Designing a minibinder for a GTA-gp10 family protein

The target is a GTA-gp10 family protein from Pelagibacterium.

Target sequence: MAIPTKGEHTVTVGAGEFTLAFTLGACAAIEGQFEGRGLQSILADVQGDDPKVTTLLVIIWAGLKKHHSLTLDEVGDLVTMEEAPLWGEAIAKGLASGSSEARGEANPRKAAKAR

Starting minibinder: MSSSVRRELILIGLSFIVAFSKNPELRKEIAEAIKEYRRRGDDDPEEFERLVEKVFEIVERHR

Folding the sequences together gives this model.
């Protein structure tokens, strides 16, 4: 399945092409892997001096579930440190192209000016 | 997916560009943009959208 759907993003890396899709199922999978850790704990990981590659791998794994049948171990073998920035970018792009954040639904640019 | 979870996941993706990119100017510019956004403590979707647009522009400038 290579036809892009709204909220999906295809990343090309050395191992091939992969499509990220951040569905509700992907969200639930991420939260399940972070048992006992909420969003605040995840944020602490990204603010630290030594961000955890495990967090990146879980997010990628969850995003790949819709279109790919990979285990977390297989995702770990897929993602290299050199390509981690590409995957980080792809995660951000896939989620940013989602319906609510990219639409400018709270874009009062014309209303925000003193008129 | 809730808008706050999506926002945090986007920020995590951006932070991995900061953490692992070999380009120090790219890392610095993105890190500064994220810090400014967080400093405001802002739930405003427009401000988050501006952050994301800014970061993608930074990435393209350094590509």
């Amino acid at each position: 399945m290579a036809i892009p759907t709204k909220g999906e993003h295809t990343v090309t890396v050395g191992a091939g092409e992969f499509t990220l899709a951040f569905t509700l199922g992907a969200c639930a999978a991420i939260e399940g892997q972070f048992e006992g850790r909420g969003l605040q704990s995840i944020l602490a990981d990204v603010q630290g001096d030594d961000p955890k590659v495990t967090t990146l791998l879980v997010i990628i794994w969850a995003g790949l579930k819709k279109h790919h049948s990979l285990t977390l171990d297989e995702v770990g073998d897929l993602v290299t440190m050199e390509e981690a920035p590409l995957w980080g970018e792809a995660i951000a792009k896939g989620l940013a192209s989602g319906s609510s954040e990219a639409r400018g639904e709270a874009n009062p640019r014309k209303a925000a000016k003193a008129r | 997916m809730s808008s706050s979870v999506r926002r945090e996941l986007i920020l995590i993706g951006l932070s991995f560009i900061v953490a692992f990119s070999k380009n120090p100017e790219l890392r610095k510019e993105i890190a500064e943009a994220i810090k400014e956004y967080r400093r405001r403590g802002d739930d405003d979707p427009e401000e988050f959208e501006r952050l994301v647009e800014k970061v993608f522009e930074i990435v393209e400038r350094h590509r």

All structures and binding outcomes here are computed predictions, untested by experiment.

What does G13A/S15R/R38L/V59I do to the starting design? Binder Gly13 and Ser15, in helix 1, only graze the target, near Gly88 and Val46 respectively, as do Arg38 in helix 2 and Val59 in helix 3.

Prediction: Computed binding goes up, and this variant becomes the reference. Ala13 packs against target Gly88, Ile91 and Ala92, Arg15 hydrogen-bonds to the Asp49 backbone and rests on Pro51, and Ile59 meets Glu89. Leu38 makes no lasting contact. Filling small gaps probably helps, though no single mutation can be credited.

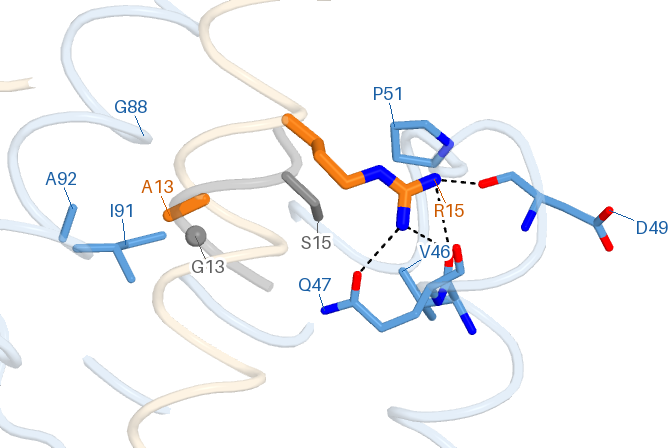
S15R and G13A near target Asp49, Pro51, Gly88 and Ile91, with old side chains gray, new ones orange and target residues blue. Dashes in these pictures mark polar contacts in a single prediction; the text follows the consensus of the predictions, so the two can differ.

How does R6F/E8N/I10Y/A13S compare? In binder helix 1, Arg6 hydrogen-bonds to the target backbone at Leu95 and Ala96, Glu8 touches Leu43, Ile10 packs on Ala92, Leu95 and Ala96, and Ala13 sits against Gly88, Ile91 and Ala92.

Prediction: The predicted effect is strongly negative. Asn8 and Ser13 keep their partners, but Phe6 cannot make arginine's hydrogen bonds and Tyr10 loses target Ala96. Either loss could matter.

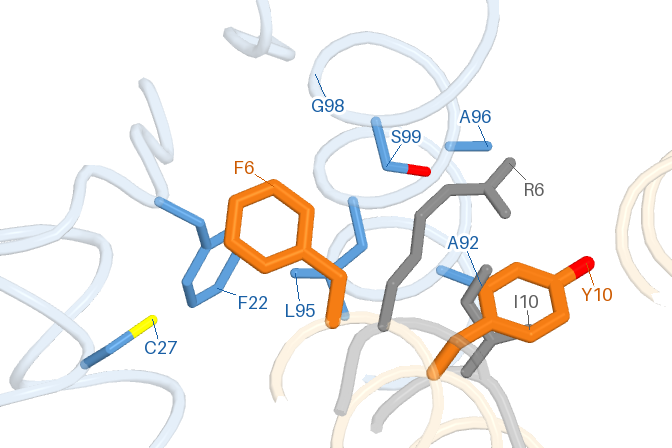
R6F and I10Y beside target Ala92, Leu95, Ala96 and Ser99.

What about M1L/L14F? Binder Met1, at the N-terminus, lies on target Phe22, Cys27 and Leu95, while Leu14 in helix 1 just brushes Ala92.

Prediction: Computed binding hardly moves, so the reference stays. Leu1 retains only target Cys27, and Phe14 packs on Ala92. These changes may be minor, or they may cancel.

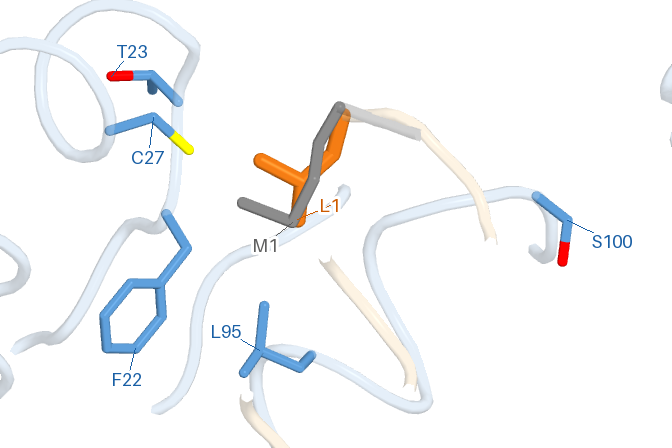
M1L near target Phe22, Cys27 and Leu95.

What follows from F16Y/S21P? Binder Phe16, in helix 1, nestles among target Pro51, Lys52, Val53 and Leu56. Ser21, in the following loop, skims Pro85.

Prediction: This variant is much less likely to bind, by the model. Tyr16 hydrogen-bonds to the target backbone at Lys52 and Leu56 but leaves Val53, and binder Lys22 loses its salt bridge to target Glu82. A hydroxyl may suit this greasy pocket poorly, or proline may distort the loop.

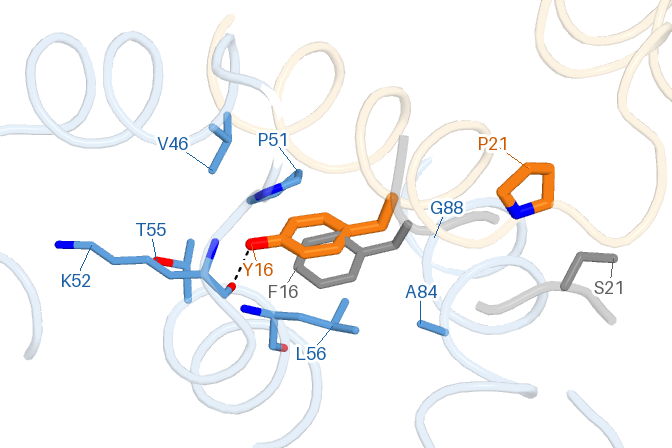
F16Y and S21P with target Val46, Pro51, Lys52 and Leu56.

Where does A13V/R15W/F16Q/F56W lead? Binder Ala13 faces target Gly88, Arg15 bonds to the Asp49 backbone, Phe16 fills the pocket by Leu56, and Phe56 in helix 3 covers Ala92, Lys93 and Ala96.

Prediction: Predicted affinity is far lower. Val13 reaches target Ile59 but leaves Ala92, Trp15 trades the hydrogen bond for packing on Val46 and Gln47, and Trp56 loses Ala96. Gln16 bonds to the Lys52 backbone but packs only on Leu56. Losing the buried ring is one plausible cause among several.

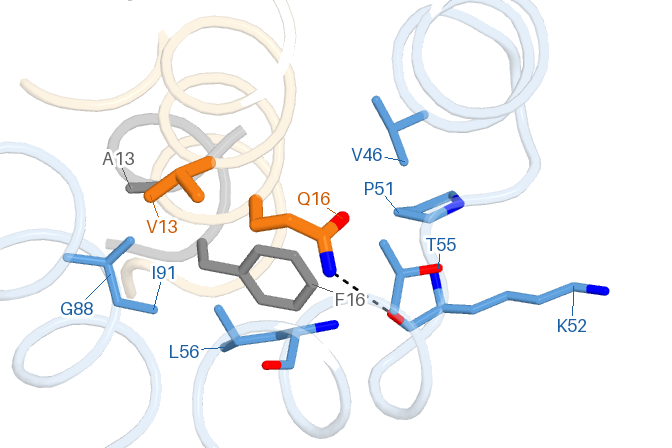
F16Q and A13V near target Lys52, Leu56, Gly88 and Ile91.

What happens with E8K/E60Q? Binder Glu8 leans on target Leu43. Glu60, in helix 3, forms a salt bridge with target Lys93 but also lies near the like-charged Glu89.

Prediction: Computed binding is essentially unchanged. Lys8 keeps target Leu43 and hydrogen-bonds to Gln40, while Gln60 disengages. Removing an attraction and a repulsion together may leave little net difference.

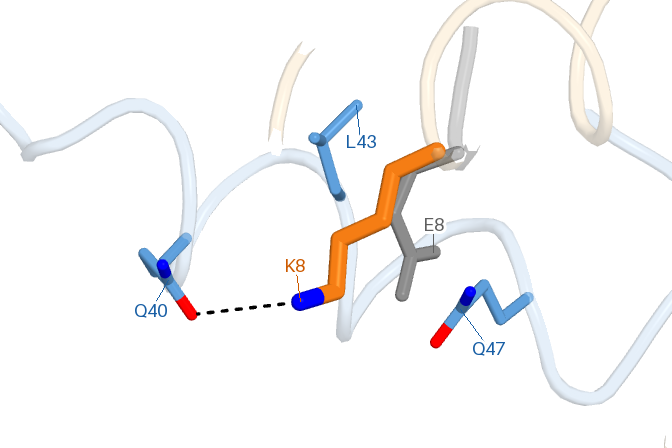
E8K beside target Gln40, Leu43 and Gln47.

Does E32R matter? Binder Glu32, in helix 2, has no stable contact with the target.

Prediction: The predicted effect is neutral. Arg32 makes no contact either, so the charge reversal is probably too remote to count.

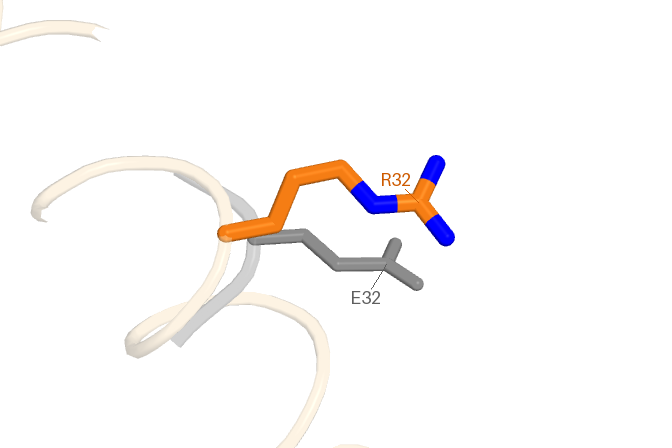
E32R, with no target residue close enough to draw.

How does S21Q/F56Y fare? Binder Ser21 lightly touches target Pro85, and Phe56 lies across Ala92, Lys93 and Ala96.

Prediction: Computed binding goes down sharply. Gln21 remains marginal. Tyr56 hydrogen-bonds to the target backbone at Ala92 and Lys93 but stops packing on the alanines, and the salt bridges of binder Lys22 and Glu60 disappear. The new bonds may not repay the lost nonpolar contact, although Gln21 could share the blame.

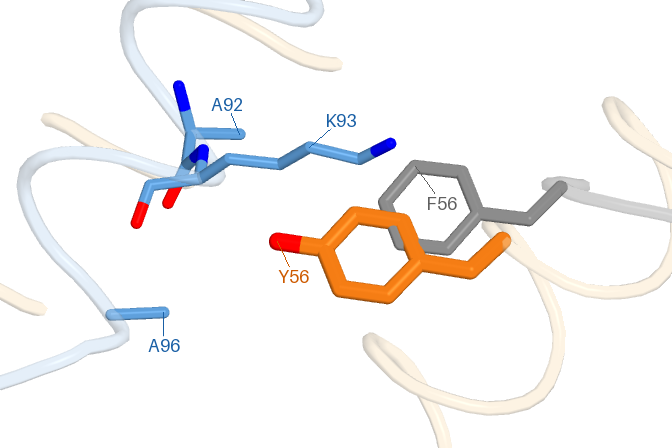
F56Y against target Ala92, Lys93 and Ala96.

What does M1S do alone? Binder Met1 rests on the target's hydrophobic Phe22, Cys27 and Leu95.

Prediction: Predicted affinity is higher, and M1S joins the reference. Ser1 has no persistent target contact, so the contacts do not explain the gain. Perhaps a small polar residue suits the start of the helix better.

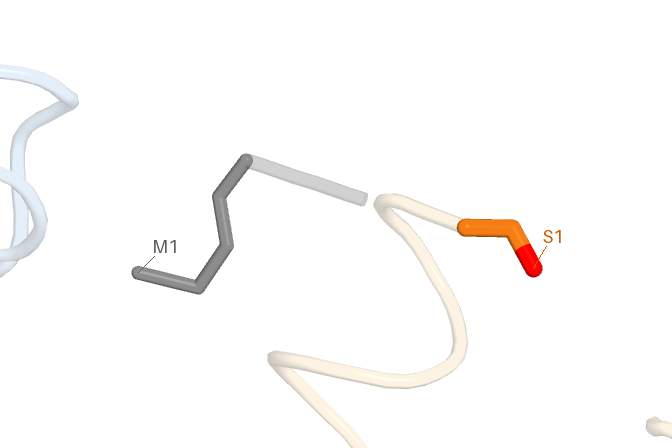
M1S, with the old binder laid onto the new pose and no target residue near enough to draw.

And S4D? Binder Ser4, early in helix 1, hydrogen-bonds to target Gln40.

Prediction: The variant is about as likely to bind as the reference, by the model. Asp4 lets go of target Gln40, while binder Arg6 gains a hydrogen bond to target Ser99. The serine's bond seems dispensable.

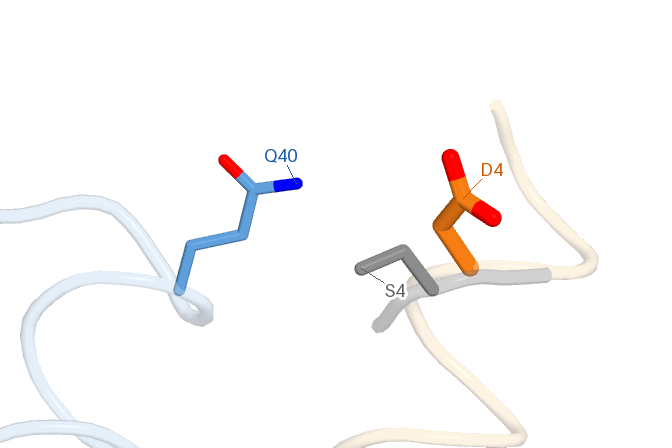
S4D next to target Gln40.

What comes of F20L/F56Y? Binder Phe20, at the end of helix 1, packs on target Met81, Ala84 and Pro85, and Phe56 on Ala92, Lys93 and Ala96.

Prediction: The predicted effect is heavily negative. The binder shifts on the target, with Leu20 holding only Pro85 and Tyr56 only Lys93. Both phenylalanines probably help seat it, though their roles are not separated here.

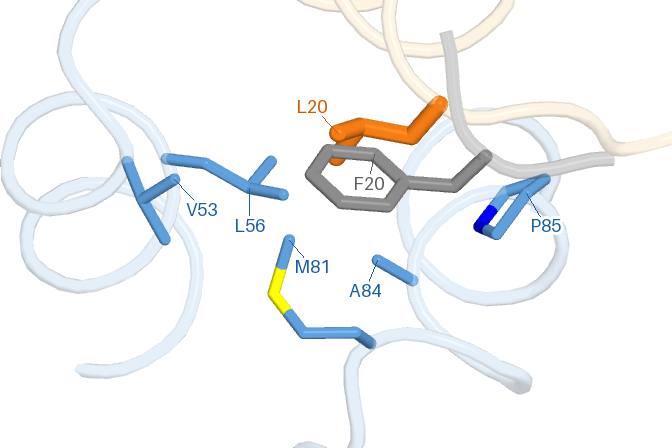
F20L near target Met81, Ala84 and Pro85.

Does V52I change anything? Binder Val52, in helix 3, is just within reach of target Ala96.

Prediction: Predicted affinity stays level, and the mutation is not kept. Ile52 does pack on target Ala96, but this peripheral contact apparently adds little.

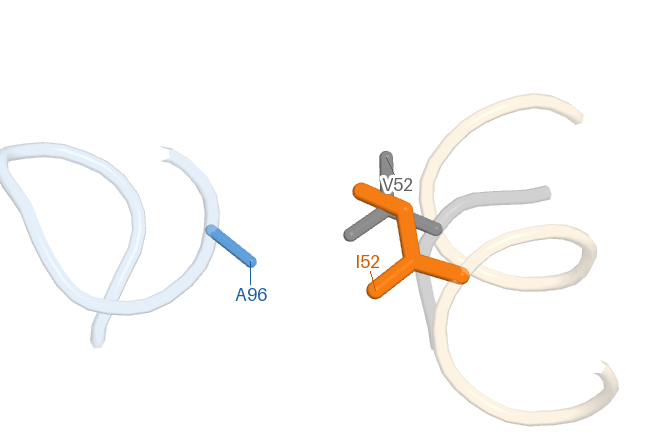
V52I beside target Ala96.

What is the effect of R6W? Binder Arg6 hydrogen-bonds to the backbone of target Leu95 and lies against Ser99.

Prediction: Computed binding goes down. Trp6 packs on target Phe22, Thr23, Cys27 and Leu95, but the backbone bond is gone, as are the polar links of binder Ser4 and Lys22. Arginine's ability to reach a backbone carbonyl seems worth more than aromatic bulk, which also fits the earlier Phe6 variant.

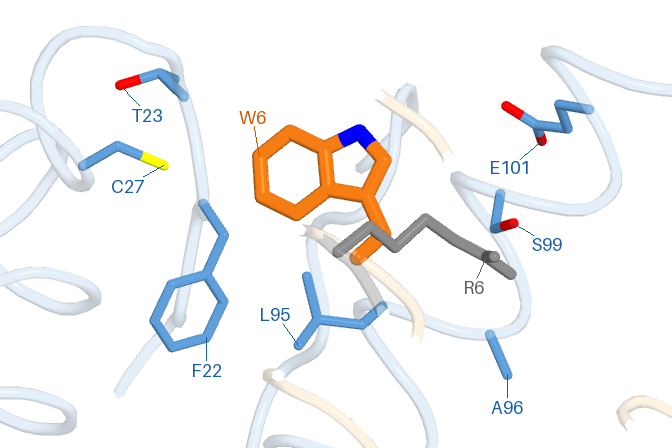
R6W among target Phe22, Thr23, Cys27 and Leu95.

How about S3R/I10L/F16Y/P45N? Binder Ser3 grazes target Glu101, Ile10 packs on Ala92, Leu95 and Ala96, and Phe16 occupies the pocket by Val53. Pro45, in helix 3, stays clear of the target.

Prediction: Predicted affinity is much lower. Arg3 and Asn45 make no lasting contacts, and Leu10 keeps the same partners. Tyr16 again bonds to the target's Lys52 backbone and leaves Val53, while binder Ala13 loses target Gly88. The tyrosine is a suspect, but not an isolated one.

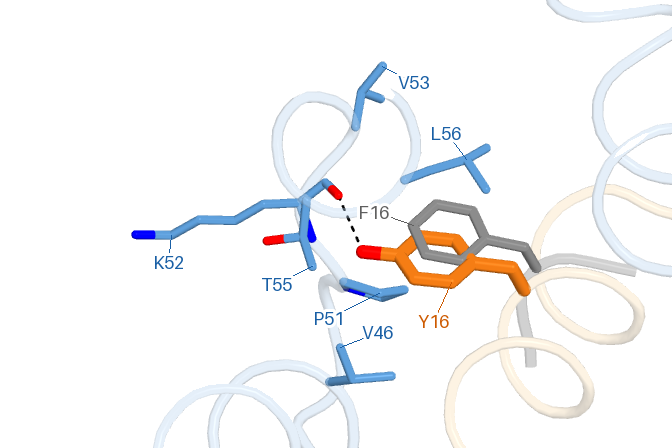
F16Y among target Pro51, Lys52, Val53, Thr55 and Leu56.

What does I10L/E49Q bring? Binder Ile10 sits on target Ala92, Leu95 and Ala96, and Glu49 in helix 3 has no regular partner.

Prediction: Computed binding drops steeply. Gln49 only brushes target Arg103, and Leu10 loses Ala96. Binder Arg6 moves its hydrogen bond from target Leu95 to Phe22, and Ala13 again leaves Gly88. Leucine's different branching may unsettle helix 1, though the lost charge at position 49 could contribute.

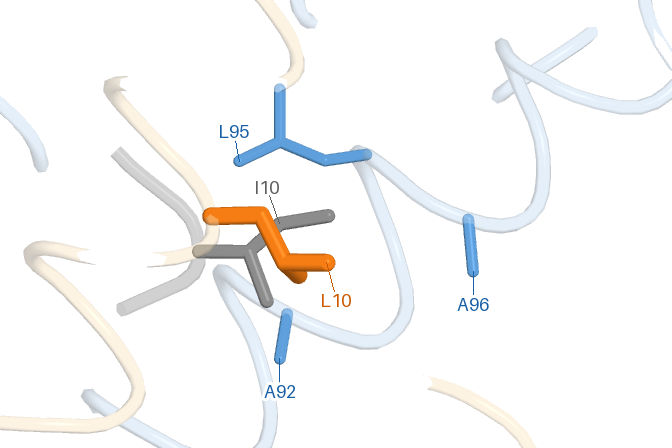
I10L against target Ala92, Leu95 and Ala96.

What about I10Y by itself? Binder Ile10 shares target Ala92 and Ala96 with the binder's Phe56, and also touches target Leu95.

Prediction: The predicted effect is large and negative. Tyr10 keeps target Ala92 and Leu95, but binder Phe56 loses its packing on Ala92, Lys93 and Ala96. The ring probably crowds out its neighbor. With both leucine variants in mind, this site appears to need isoleucine's shape as well as its size.

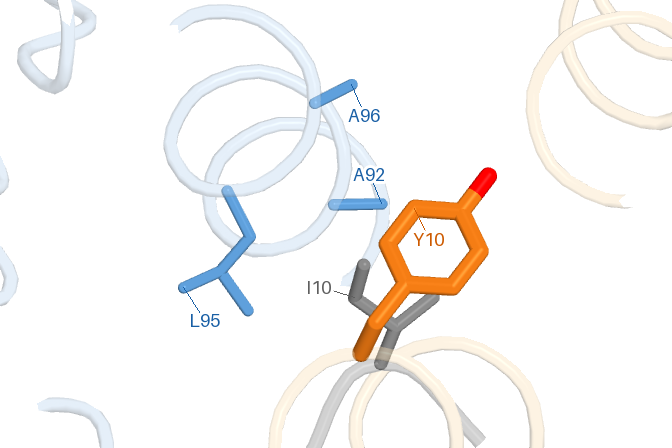
I10Y beside target Ala92, Leu95 and Ala96.

How does E8L/A19R turn out? In binder helix 1, Glu8 packs on target Leu43, and Ala19 scarcely reaches Pro51.

Prediction: The variant is more likely to bind, by the model, and becomes the reference. Leu8 packs on target Leu43, Ala44 and Gln47, and its backbone hydrogen-bonds to Gln47. Arg19 forms a salt bridge with target Asp50 and bonds to the Pro51 backbone. A nonpolar residue on a nonpolar patch and a positive charge by an acidic loop could each explain the gain.

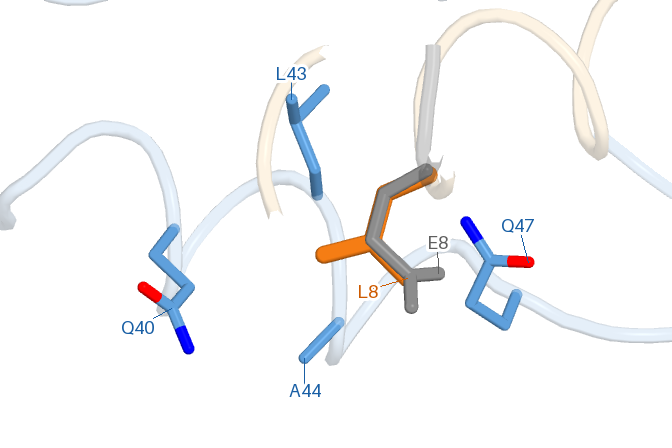
E8L with target Leu43, Ala44 and Gln47.

What happens with R15I/E53W? Binder Arg15 now hydrogen-bonds to target Gln47 and the Gly48 backbone, and packs on Pro51. Glu53, in helix 3, skirts target Lys110 and Ala114.

Prediction: Computed binding holds about even. Ile15 packs on target Val46, Trp53 finds no partner, and binder Leu8 moves toward target Leu39 and Gln40. New packing may offset the lost hydrogen bonds.

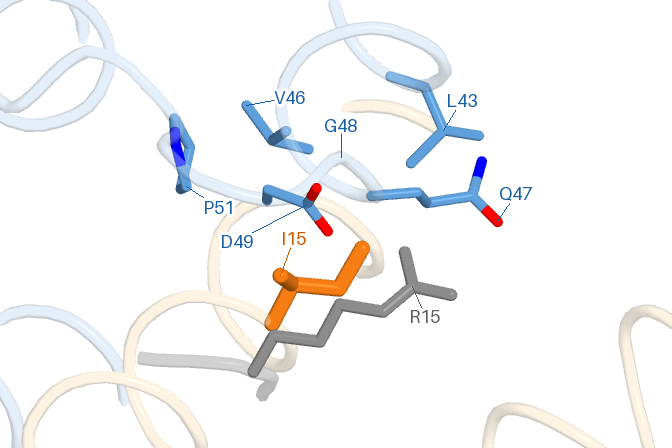
R15I near target Val46, Gln47, Gly48 and Pro51.

Does I17V make a difference? Binder Ile17, in helix 1, packs on target Pro85, Gly88 and Glu89.

Prediction: Predicted affinity is about the same, so the reference stands. Val17 loses target Glu89 but keeps Pro85 and Gly88, which seems to be enough.

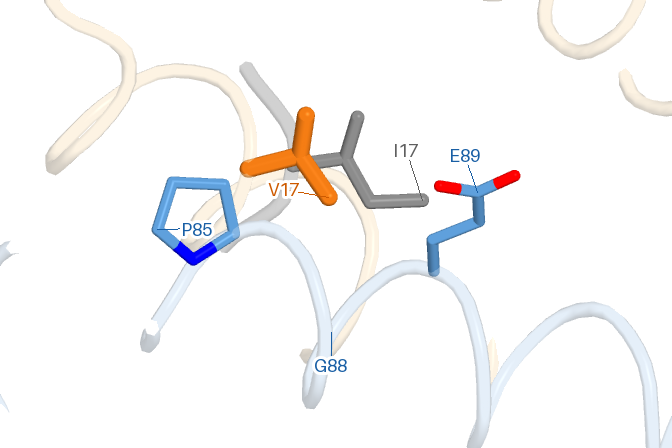
I17V against target Pro85, Gly88 and Glu89.

The best design overall carries M1S/E8L/G13A/S15R/A19R/R38L/V59I. Its predicted binding is far better than the starting design's, and its modelled interface is confident.

Final sequence: SSSSVRRLLILIALRFIVRFSKNPELRKEIAEAIKEYLRRGDDDPEEFERLVEKVFEIIERHR

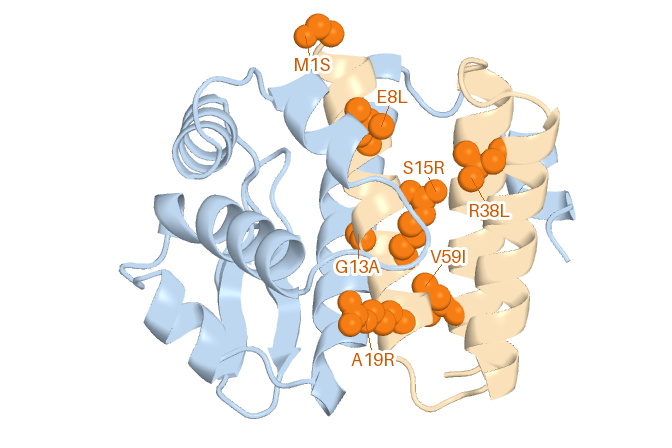
The final complex, with the target pale blue, the binder pale orange and side chains that differ from the start as orange spheres.

So what does this target want from a binder? The predictions favor a closely fitted, nonpolar face on helix 1. Binder Val5, Leu8, Leu9 and Ile12 surround target Leu43, Ile10 rests on Ala92 and Leu95, and a small Ala13 fits against Gly88 and Ile91. Phenylalanine is favored at binder position 16, by target Val53 and Leu56, at 20, by Met81 and Pro85, and at 56, across Ala92 and Ala96, although these three were only ever replaced alongside other mutations.

Around that core, the predictions favor long, positive side chains: binder Arg6 for the target's Leu95 backbone and Arg19 for Asp50. A serine is preferred to methionine at position 1. Binder position 15 accepts arginine or isoleucine, 17 accepts isoleucine or valine, and the substitutions tried at 4, 32 and 52 matter little.

The clearest things to avoid, by the model, are tyrosine at binder position 10 and tryptophan at 6. Leucine at 10 and tyrosine at 16 or 56 also recur in variants with much lower predicted affinity. Extra contacts or hydrogen bonds do not seem to pay when they disturb the packing already there.